Mutations in a minibinder against an Onchocercidae trehalase

The binder covered a largely helical surface of the trehalase, where aromatic and aliphatic side chains lay among charged ones. All structures and binding effects described here were computed, and none was measured experimentally.

Target sequence: MTTLIKVVLLSQSSLPKLAKVIESTQKAKEKKNGVCDETDKTGNWYIYCTGFILEVMNLYQVEVDSKTFVDRPLKANPEVILSEFMKEFGKKSVNFTKKKLINFRKRFFGEPGTELTSCFIPDWKELPPKIAQIKDKDLKSFALFLNRRWKDLCRQIIKIKNPKRNSLIEVPHPFIVPGGRFREFYYWDAYWIVKGLIASDLFMMVKNMLKNFIYCVKK

Starting binder, 69 residues: MDIREELRSILEELAEEAISKTKNSRVRKILEKLLKRPEELSDHELAFFIRGILSFISGDPEEFKKFKR

Here is the predicted structure of the unmutated complex.
Amino acid sequence: MTTLIKVVLLSQSSLPKLAKVIESTQKAKEKKNGVCDETDKTGNWYIYCTGFILEVMNLYQVEVDSKTFVDRPLKANPEVILSEFMKEFGKKSVNFTKKKLINFRKRFFGEPGTELTSCFIPDWKELPPKIAQIKDKDLKSFALFLNRRWKDLCRQIIKIKNPKRNSLIEVPHPFIVPGGRFREFYYWDAYWIVKGLIASDLFMMVKNMLKNFIYCVKK
Amino acid sequence: MDIREELRSILEELAEEAISKTKNSRVRKILEKLLKRPEELSDHELAFFIRGILSFISGDPEEFKKFKR
């Protein structure tokens, strides 16, 4: 994908320490999400990363996309869900149906994104200096709109009572999501997000993002 | 290859995709304006607009809905 070319090129040219931290954090988050690391299998590995339930839910298109399914918190411990699935669908002449699978999902999986709350950006400015310098009125108006959107993209993870019922890494500081449909601290666009925050003079949020990246790498 | 040329190429690709997908005619006209003279954008303007367009393409189809105000 062309996005990877963007990350590589910018990491070489303008902020090499930041780019290196972002790349290391992306790799560490992908590994440290023990849900999908084969070397550190946990009870929920067989729900979120692989296993019969995930395969069947994908096959019958129970969700709009597979990310929605793995973003759902569990309503019970993983071992209970695995056991109940085998009871209902592991019987000799059981036929899978989308309706039965949706009913099972409703019983054992919560709504995605319930571990997140919106946050306030204390150093947000209506007219950041770098945006004020844009001469074209239409481009400036669009840039100001994009600057206001920062306020809608701030997220913070609320305390998770049952970590094994979630696929999230509980990062300690507020962060920016790439768009409103994203429900976790997401690294793919992190380089662009940080560059945009700098252009908006949102340095407190940049610090929070960096602290979260470092948190993910150290753990 | 020149890093600025690559950034312009990325902006052009994302803007063209966003133009084809957006239902907001004013945003479409602004994206078309970005495509006319991408070489006149500064590095921070390139990154800022790339980030905003990427948010629409990759995440939220409603991202540009409020840009009438």

Each round mutated the incumbent, the best binder up to that point, and was judged against it.

1. With methionine in place of Phe48 and alanine in place of Phe67, the predicted effect was strongly negative. No reliable bound pose emerged, and the starting binder was kept. Phe48, on the third helix, had lain against the target's Ile131, Ala143, Leu146 and Ala199, and Phe67, in the tail, against its Ser141, Phe142 and Phe145. Removing both rings probably cost too much hydrophobic packing.

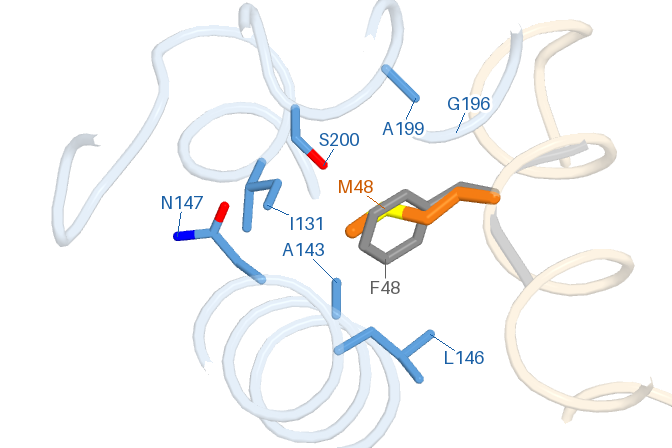
Methionine in place of Phe48 near target Ile131, Ala143, Leu146 and Ala199, with the old side chain gray, the new one orange and target residues blue. Throughout, dashed lines are the polar contacts of just the one model drawn; the text follows the consensus of the predictions, so the two can differ.

2. Glutamate in place of Ile3, with lysine in place of Arg28, was expected to help, and this became the incumbent. On the first helix, Ile3 had only grazed the target's Leu10 and Ser13, whereas glutamate rested on its Leu15. Neither side chain at position 28 made steady contact. The binder's Ile10 also reached target Trp192, and Phe48 reached target Asn147, so the gain may have reflected better seating overall.

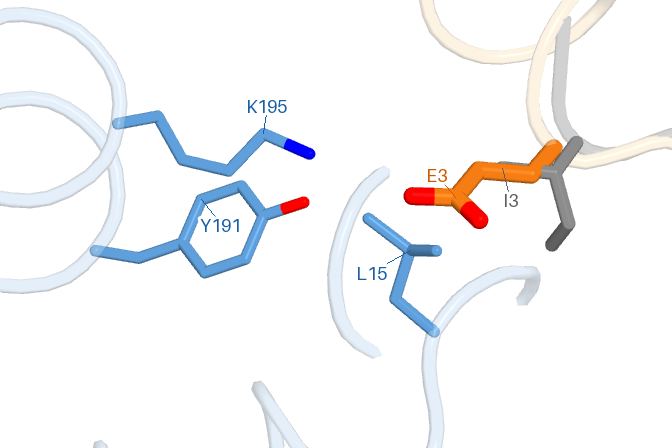
Glutamate in place of Ile3 near target Leu15, Tyr191 and Lys195, with the old binder laid onto the new pose.

3. Isoleucine in place of Glu6 and methionine in place of Leu7 had a positive predicted effect and were carried forward. Glu6 had scarcely met the target's Ser14, while isoleucine packed against its Leu10. Methionine kept leucine's contact with target Trp192 and added Lys195. More nonpolar packing along the first helix could explain the gain, though neither mutation was tested alone.

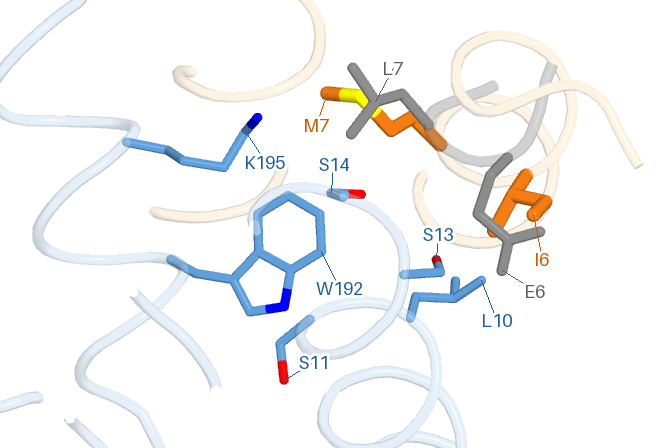
Isoleucine in place of Glu6 and methionine in place of Leu7 near target Leu10, Trp192 and Lys195.

4. Arginine in place of Lys33 and glycine in place of Leu34 were expected to hurt severely and were discarded. The complex could no longer be modelled with confidence. On the second helix, Lys33 had formed salt bridges to the target's Asp136 and Asp138, and Leu34 had covered its Leu139. Arginine preserves the charge, so suspicion fell more on glycine, which lacks a side chain and tends to destabilize helices.

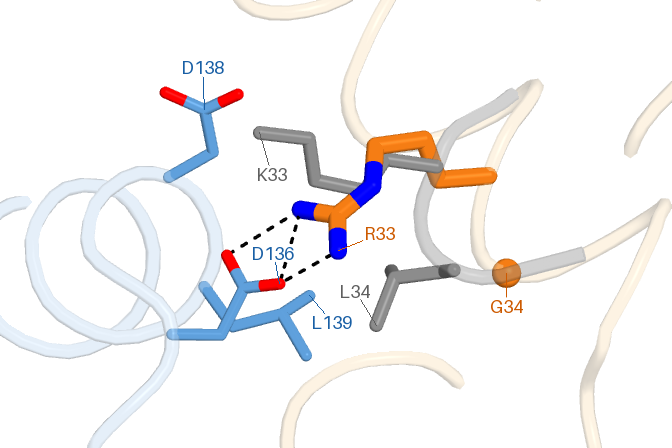
Arginine in place of Lys33 and glycine in place of Leu34 near target Asp136, Asp138 and Leu139.

5. For glutamine in place of Glu45 and lysine in place of Ser58, the predicted effect was positive, giving a new incumbent. Glutamine retained the packing on target Ile134 and added a hydrogen bond to the backbone of target Lys130. At the other end of the third helix, lysine exchanged serine's contacts with target Leu4 and Trp188 for a salt bridge to Asp189. Either bond might have contributed, as might new packing by the binder's Leu31, Pro38 and Glu39.

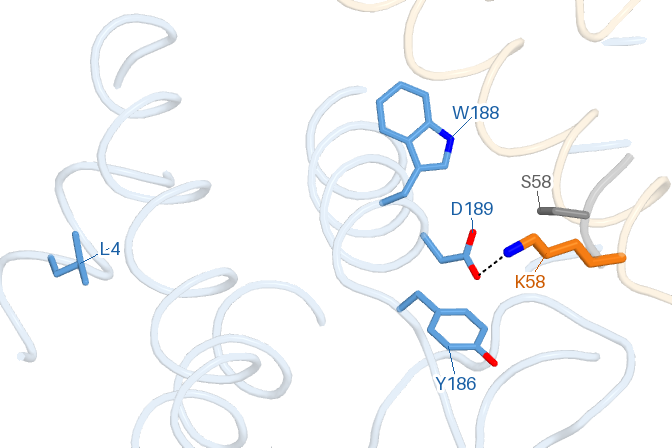
Lysine in place of Ser58 near target Leu4, Trp188 and Asp189.

6. Lysine in place of Arg4 and valine in place of Ile30 were expected to make little difference, and the incumbent stood. Position 4 had no steady target contact in either form. Valine, on the second helix, touched the target's Asp138 and Phe142 as isoleucine had, and also Leu139, suggesting that either branched side chain fitted.

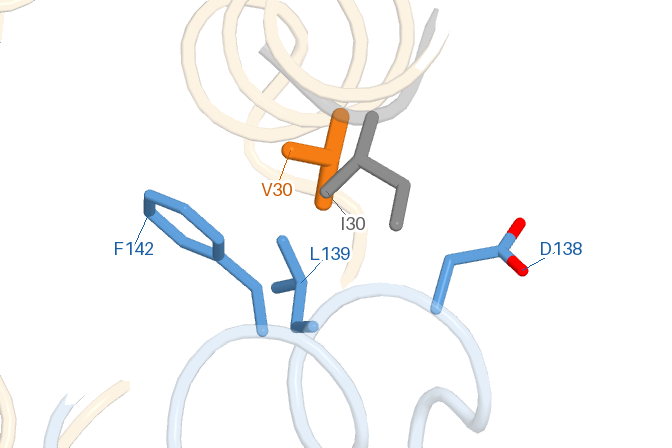
Valine in place of Ile30 near target Asp138, Leu139 and Phe142.

7. Valine in place of Ile30, now with methionine in place of Phe56, had a neutral predicted effect and was not adopted. Valine repeated its contacts. Methionine reached target Phe142, whereas Phe56 had made no steady contact, but the binder's Val27 lost its hold on that same ring, perhaps offsetting the addition.

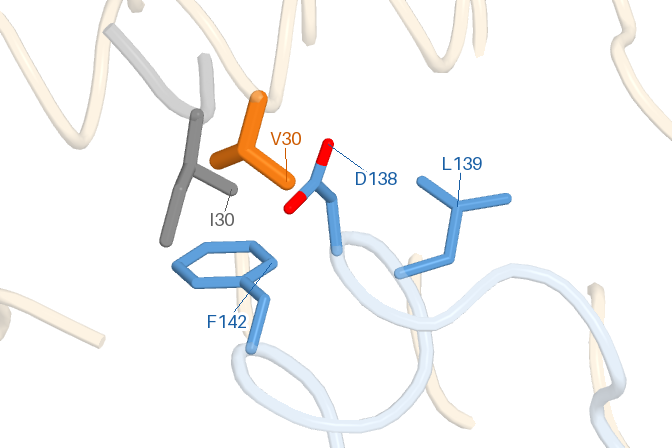
Valine in place of Ile30 beside target Asp138, Leu139 and Phe142.

8. Glutamine in place of Arg51 and leucine in place of Pro61 were expected neither to help nor to hurt, and were left behind. In the middle of the third helix, glutamine kept arginine's packing on the target's Trp150, Trp192 and Ile193 and added Gly196, so a positive charge seemed unnecessary there. Neither proline nor leucine at position 61 engaged the target steadily.

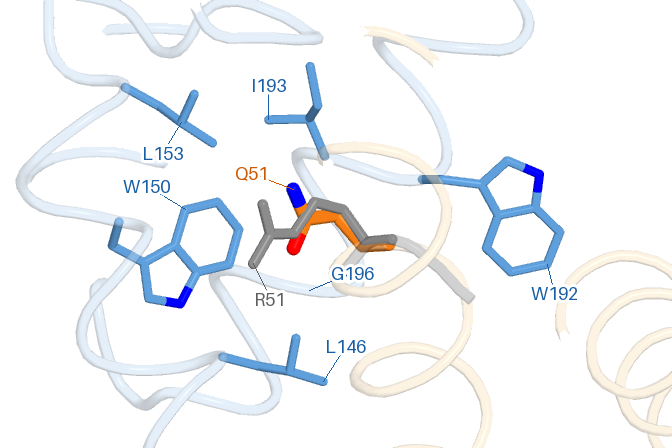
Glutamine in place of Arg51 near target Trp150, Trp192, Ile193 and Gly196.

9. Serine in place of Gln45 and tryptophan in place of Phe48 had a large negative predicted effect and were rejected. Serine lost the hydrogen bond to target Lys130 and only brushed Ile134. Tryptophan kept the target's Ile131, Ala143 and Ala199 but traded Leu146 and Asn147 for Lys130 and Ile134. The bigger ring may have fitted the pocket poorly, although its share of the loss could not be separated from serine's.

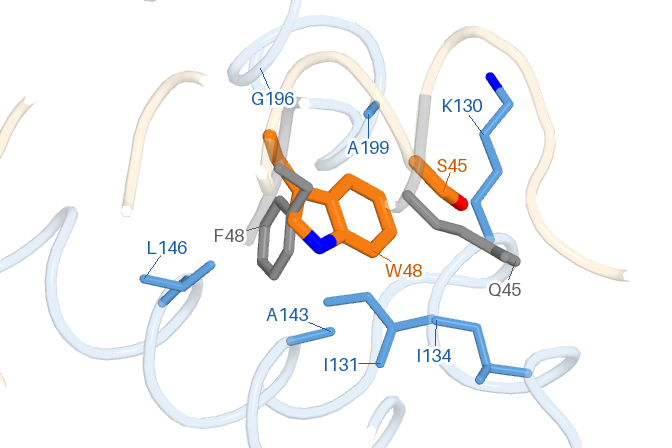
Tryptophan in place of Phe48 and serine in place of Gln45 near target Lys130, Ile131, Ile134 and Leu146.

10. With aspartate in place of Arg26 and tyrosine in place of Phe64, the predicted effect was negligible, so the incumbent remained. Position 26 lost its salt bridge to target Asp138, but the binder's Arg69 formed one, possibly compensating. On the fourth helix, tyrosine stayed on target Phe145 and exchanged Phe142 for Leu146.

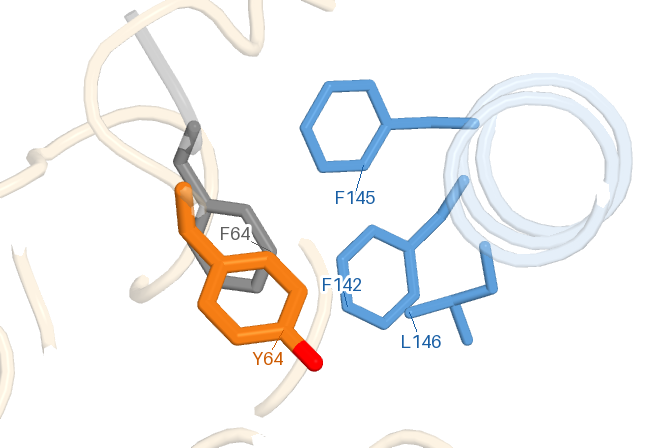
Tyrosine in place of Phe64 near target Phe142, Phe145 and Leu146.

11. Tyrosine in place of Gln45, together with valine in place of Ala47, was expected to hurt greatly and was dropped. Tyrosine preserved the hydrogen bond to target Lys130 and the packing on Ile134. Valine kept alanine's contact with target Lys195 but lost Trp192, while the binder's Pro38 and Glu39 lost contacts nearby. Added bulk at either position may have disturbed the seating of the third helix.

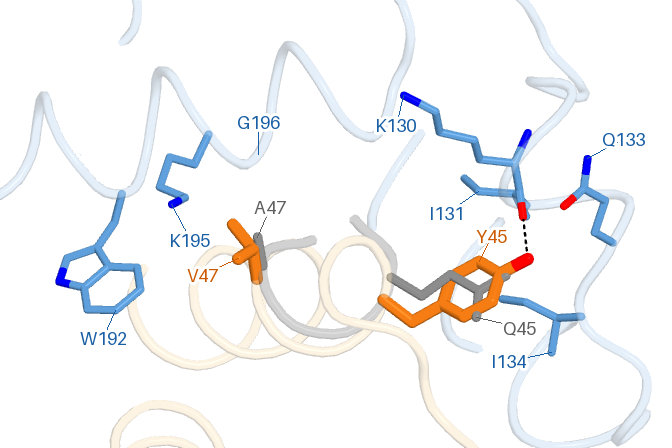
Tyrosine in place of Gln45 and valine in place of Ala47 near target Lys130, Ile134, Trp192 and Lys195.

12. Serine in place of Arg51 and tyrosine in place of Phe64 had a roughly neutral predicted effect and were not retained. Serine only skimmed the target's Trp150, Trp192 and Ile193, where arginine had packed. Tyrosine stayed on target Phe145, left Phe142 and hydrogen-bonded to Arg149. Either the packing at position 51 mattered little or the new bond made up for it.

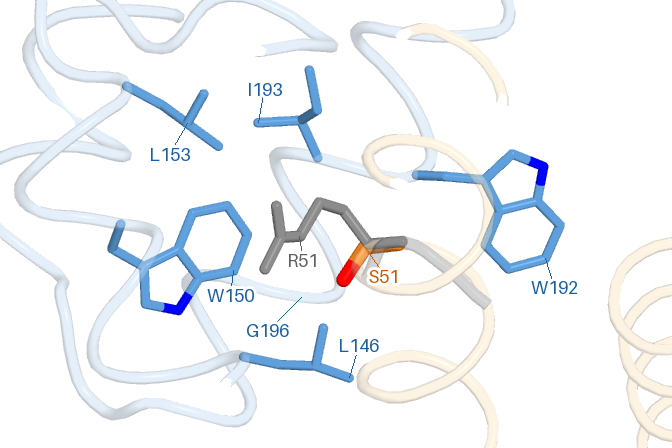
Serine in place of Arg51 near target Trp150, Trp192 and Ile193.

13. Glutamine in place of Lys58 and methionine in place of Phe67 were expected to change little, and the incumbent held. Glutamine gave up the salt bridge to target Asp189 and lay against Trp188. Methionine preserved the ring's contacts with target Ser141, Phe142 and Phe145, suggesting that a sizeable nonpolar side chain sufficed.

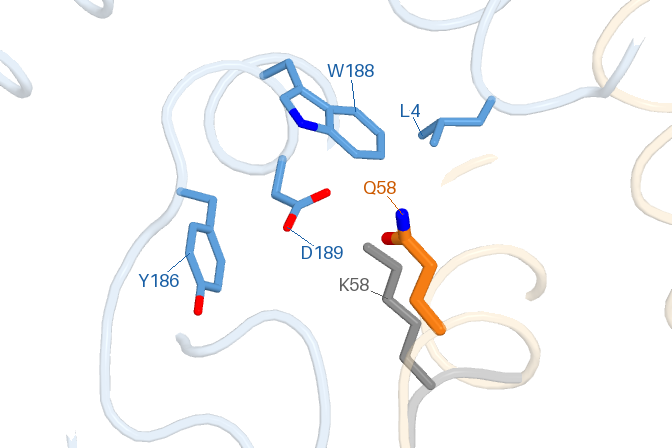
Glutamine in place of Lys58 near target Trp188 and Asp189.

14. The predicted effect of alanine in place of Pro38 and glutamine in place of Arg51 was neutral, and neither was kept. Alanine lost the loop proline's contact with target Leu139, which the binder's Lys33 picked up. Glutamine again matched arginine's packing on target Trp150, Trp192 and Ile193.

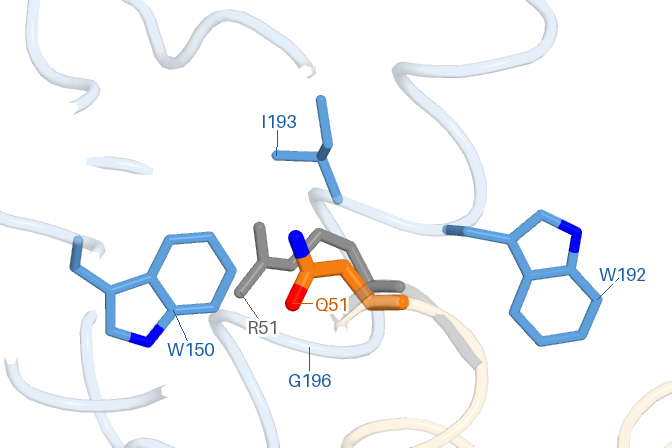
Glutamine in place of Arg51 near target Trp150, Trp192 and Ile193, with the old binder laid onto the new pose.

15. Serine in place of both Arg26 and Lys58 was expected to have no appreciable effect, leaving the incumbent unchanged. Their salt bridges to target Asp138 and Asp189, respectively, disappeared, and the binder's Arg69 again paired with Asp138. Together with round 13, this suggested that the bridge to Asp189 was dispensable.

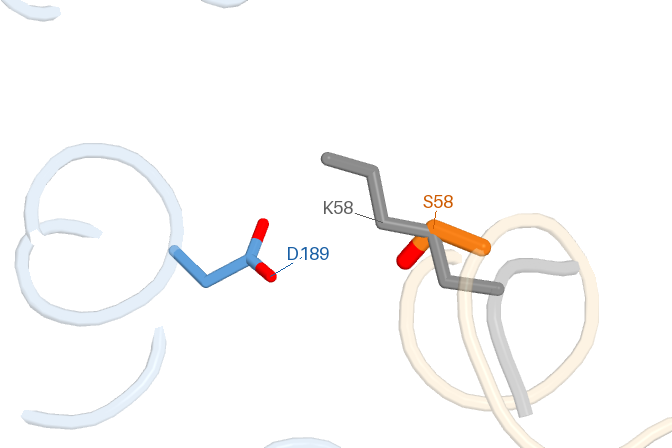
Serine in place of Lys58 near target Asp189, with the old binder laid onto the new pose.

The best design was the one from round 5, which carried Glu3, Ile6, Met7, Lys28, Gln45 and Lys58 and was predicted to be far better than the start. In its confidently modelled interface, Glu3 formed a salt bridge with target Lys195.

Final binder: MDEREIMRSILEELAEEAISKTKNSRVKKILEKLLKRPEELSDHQLAFFIRGILSFIKGDPEEFKKFKR

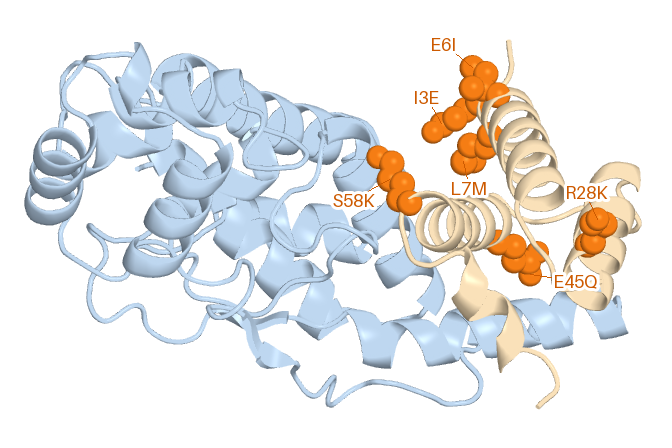
The final complex, with the target pale blue, the binder pale orange and side chains that differ from the start shown as orange spheres.

The predictions favored a hydrophobic core centred on the binder's third helix. Phe48 lay among target Ile131, Ala143, Leu146 and Ala199, and Phe49 against target Leu139 and Phe142. Target Trp192 was covered by the binder's Met7, Ile10, Ile50 and small Ala47. The patch around target Phe142 and Phe145 accepted isoleucine or valine at binder position 30, phenylalanine or tyrosine at 64, and phenylalanine or methionine at 67. At the rim, the favored design had Gln45 bonded to the target backbone, Lys33 paired with target Asp136 and Asp138, and Leu34 on target Leu139. The positive charges at binder positions 26, 51 and 58 appeared replaceable.

The predictions argued against replacing Phe48 with methionine or tryptophan, Gln45 with serine or tyrosine, Ala47 with valine, Phe67 with alanine, or Lys33 and Leu34 with arginine and glycine. These mutations were all made in pairs, so the case against any single one remained an inference.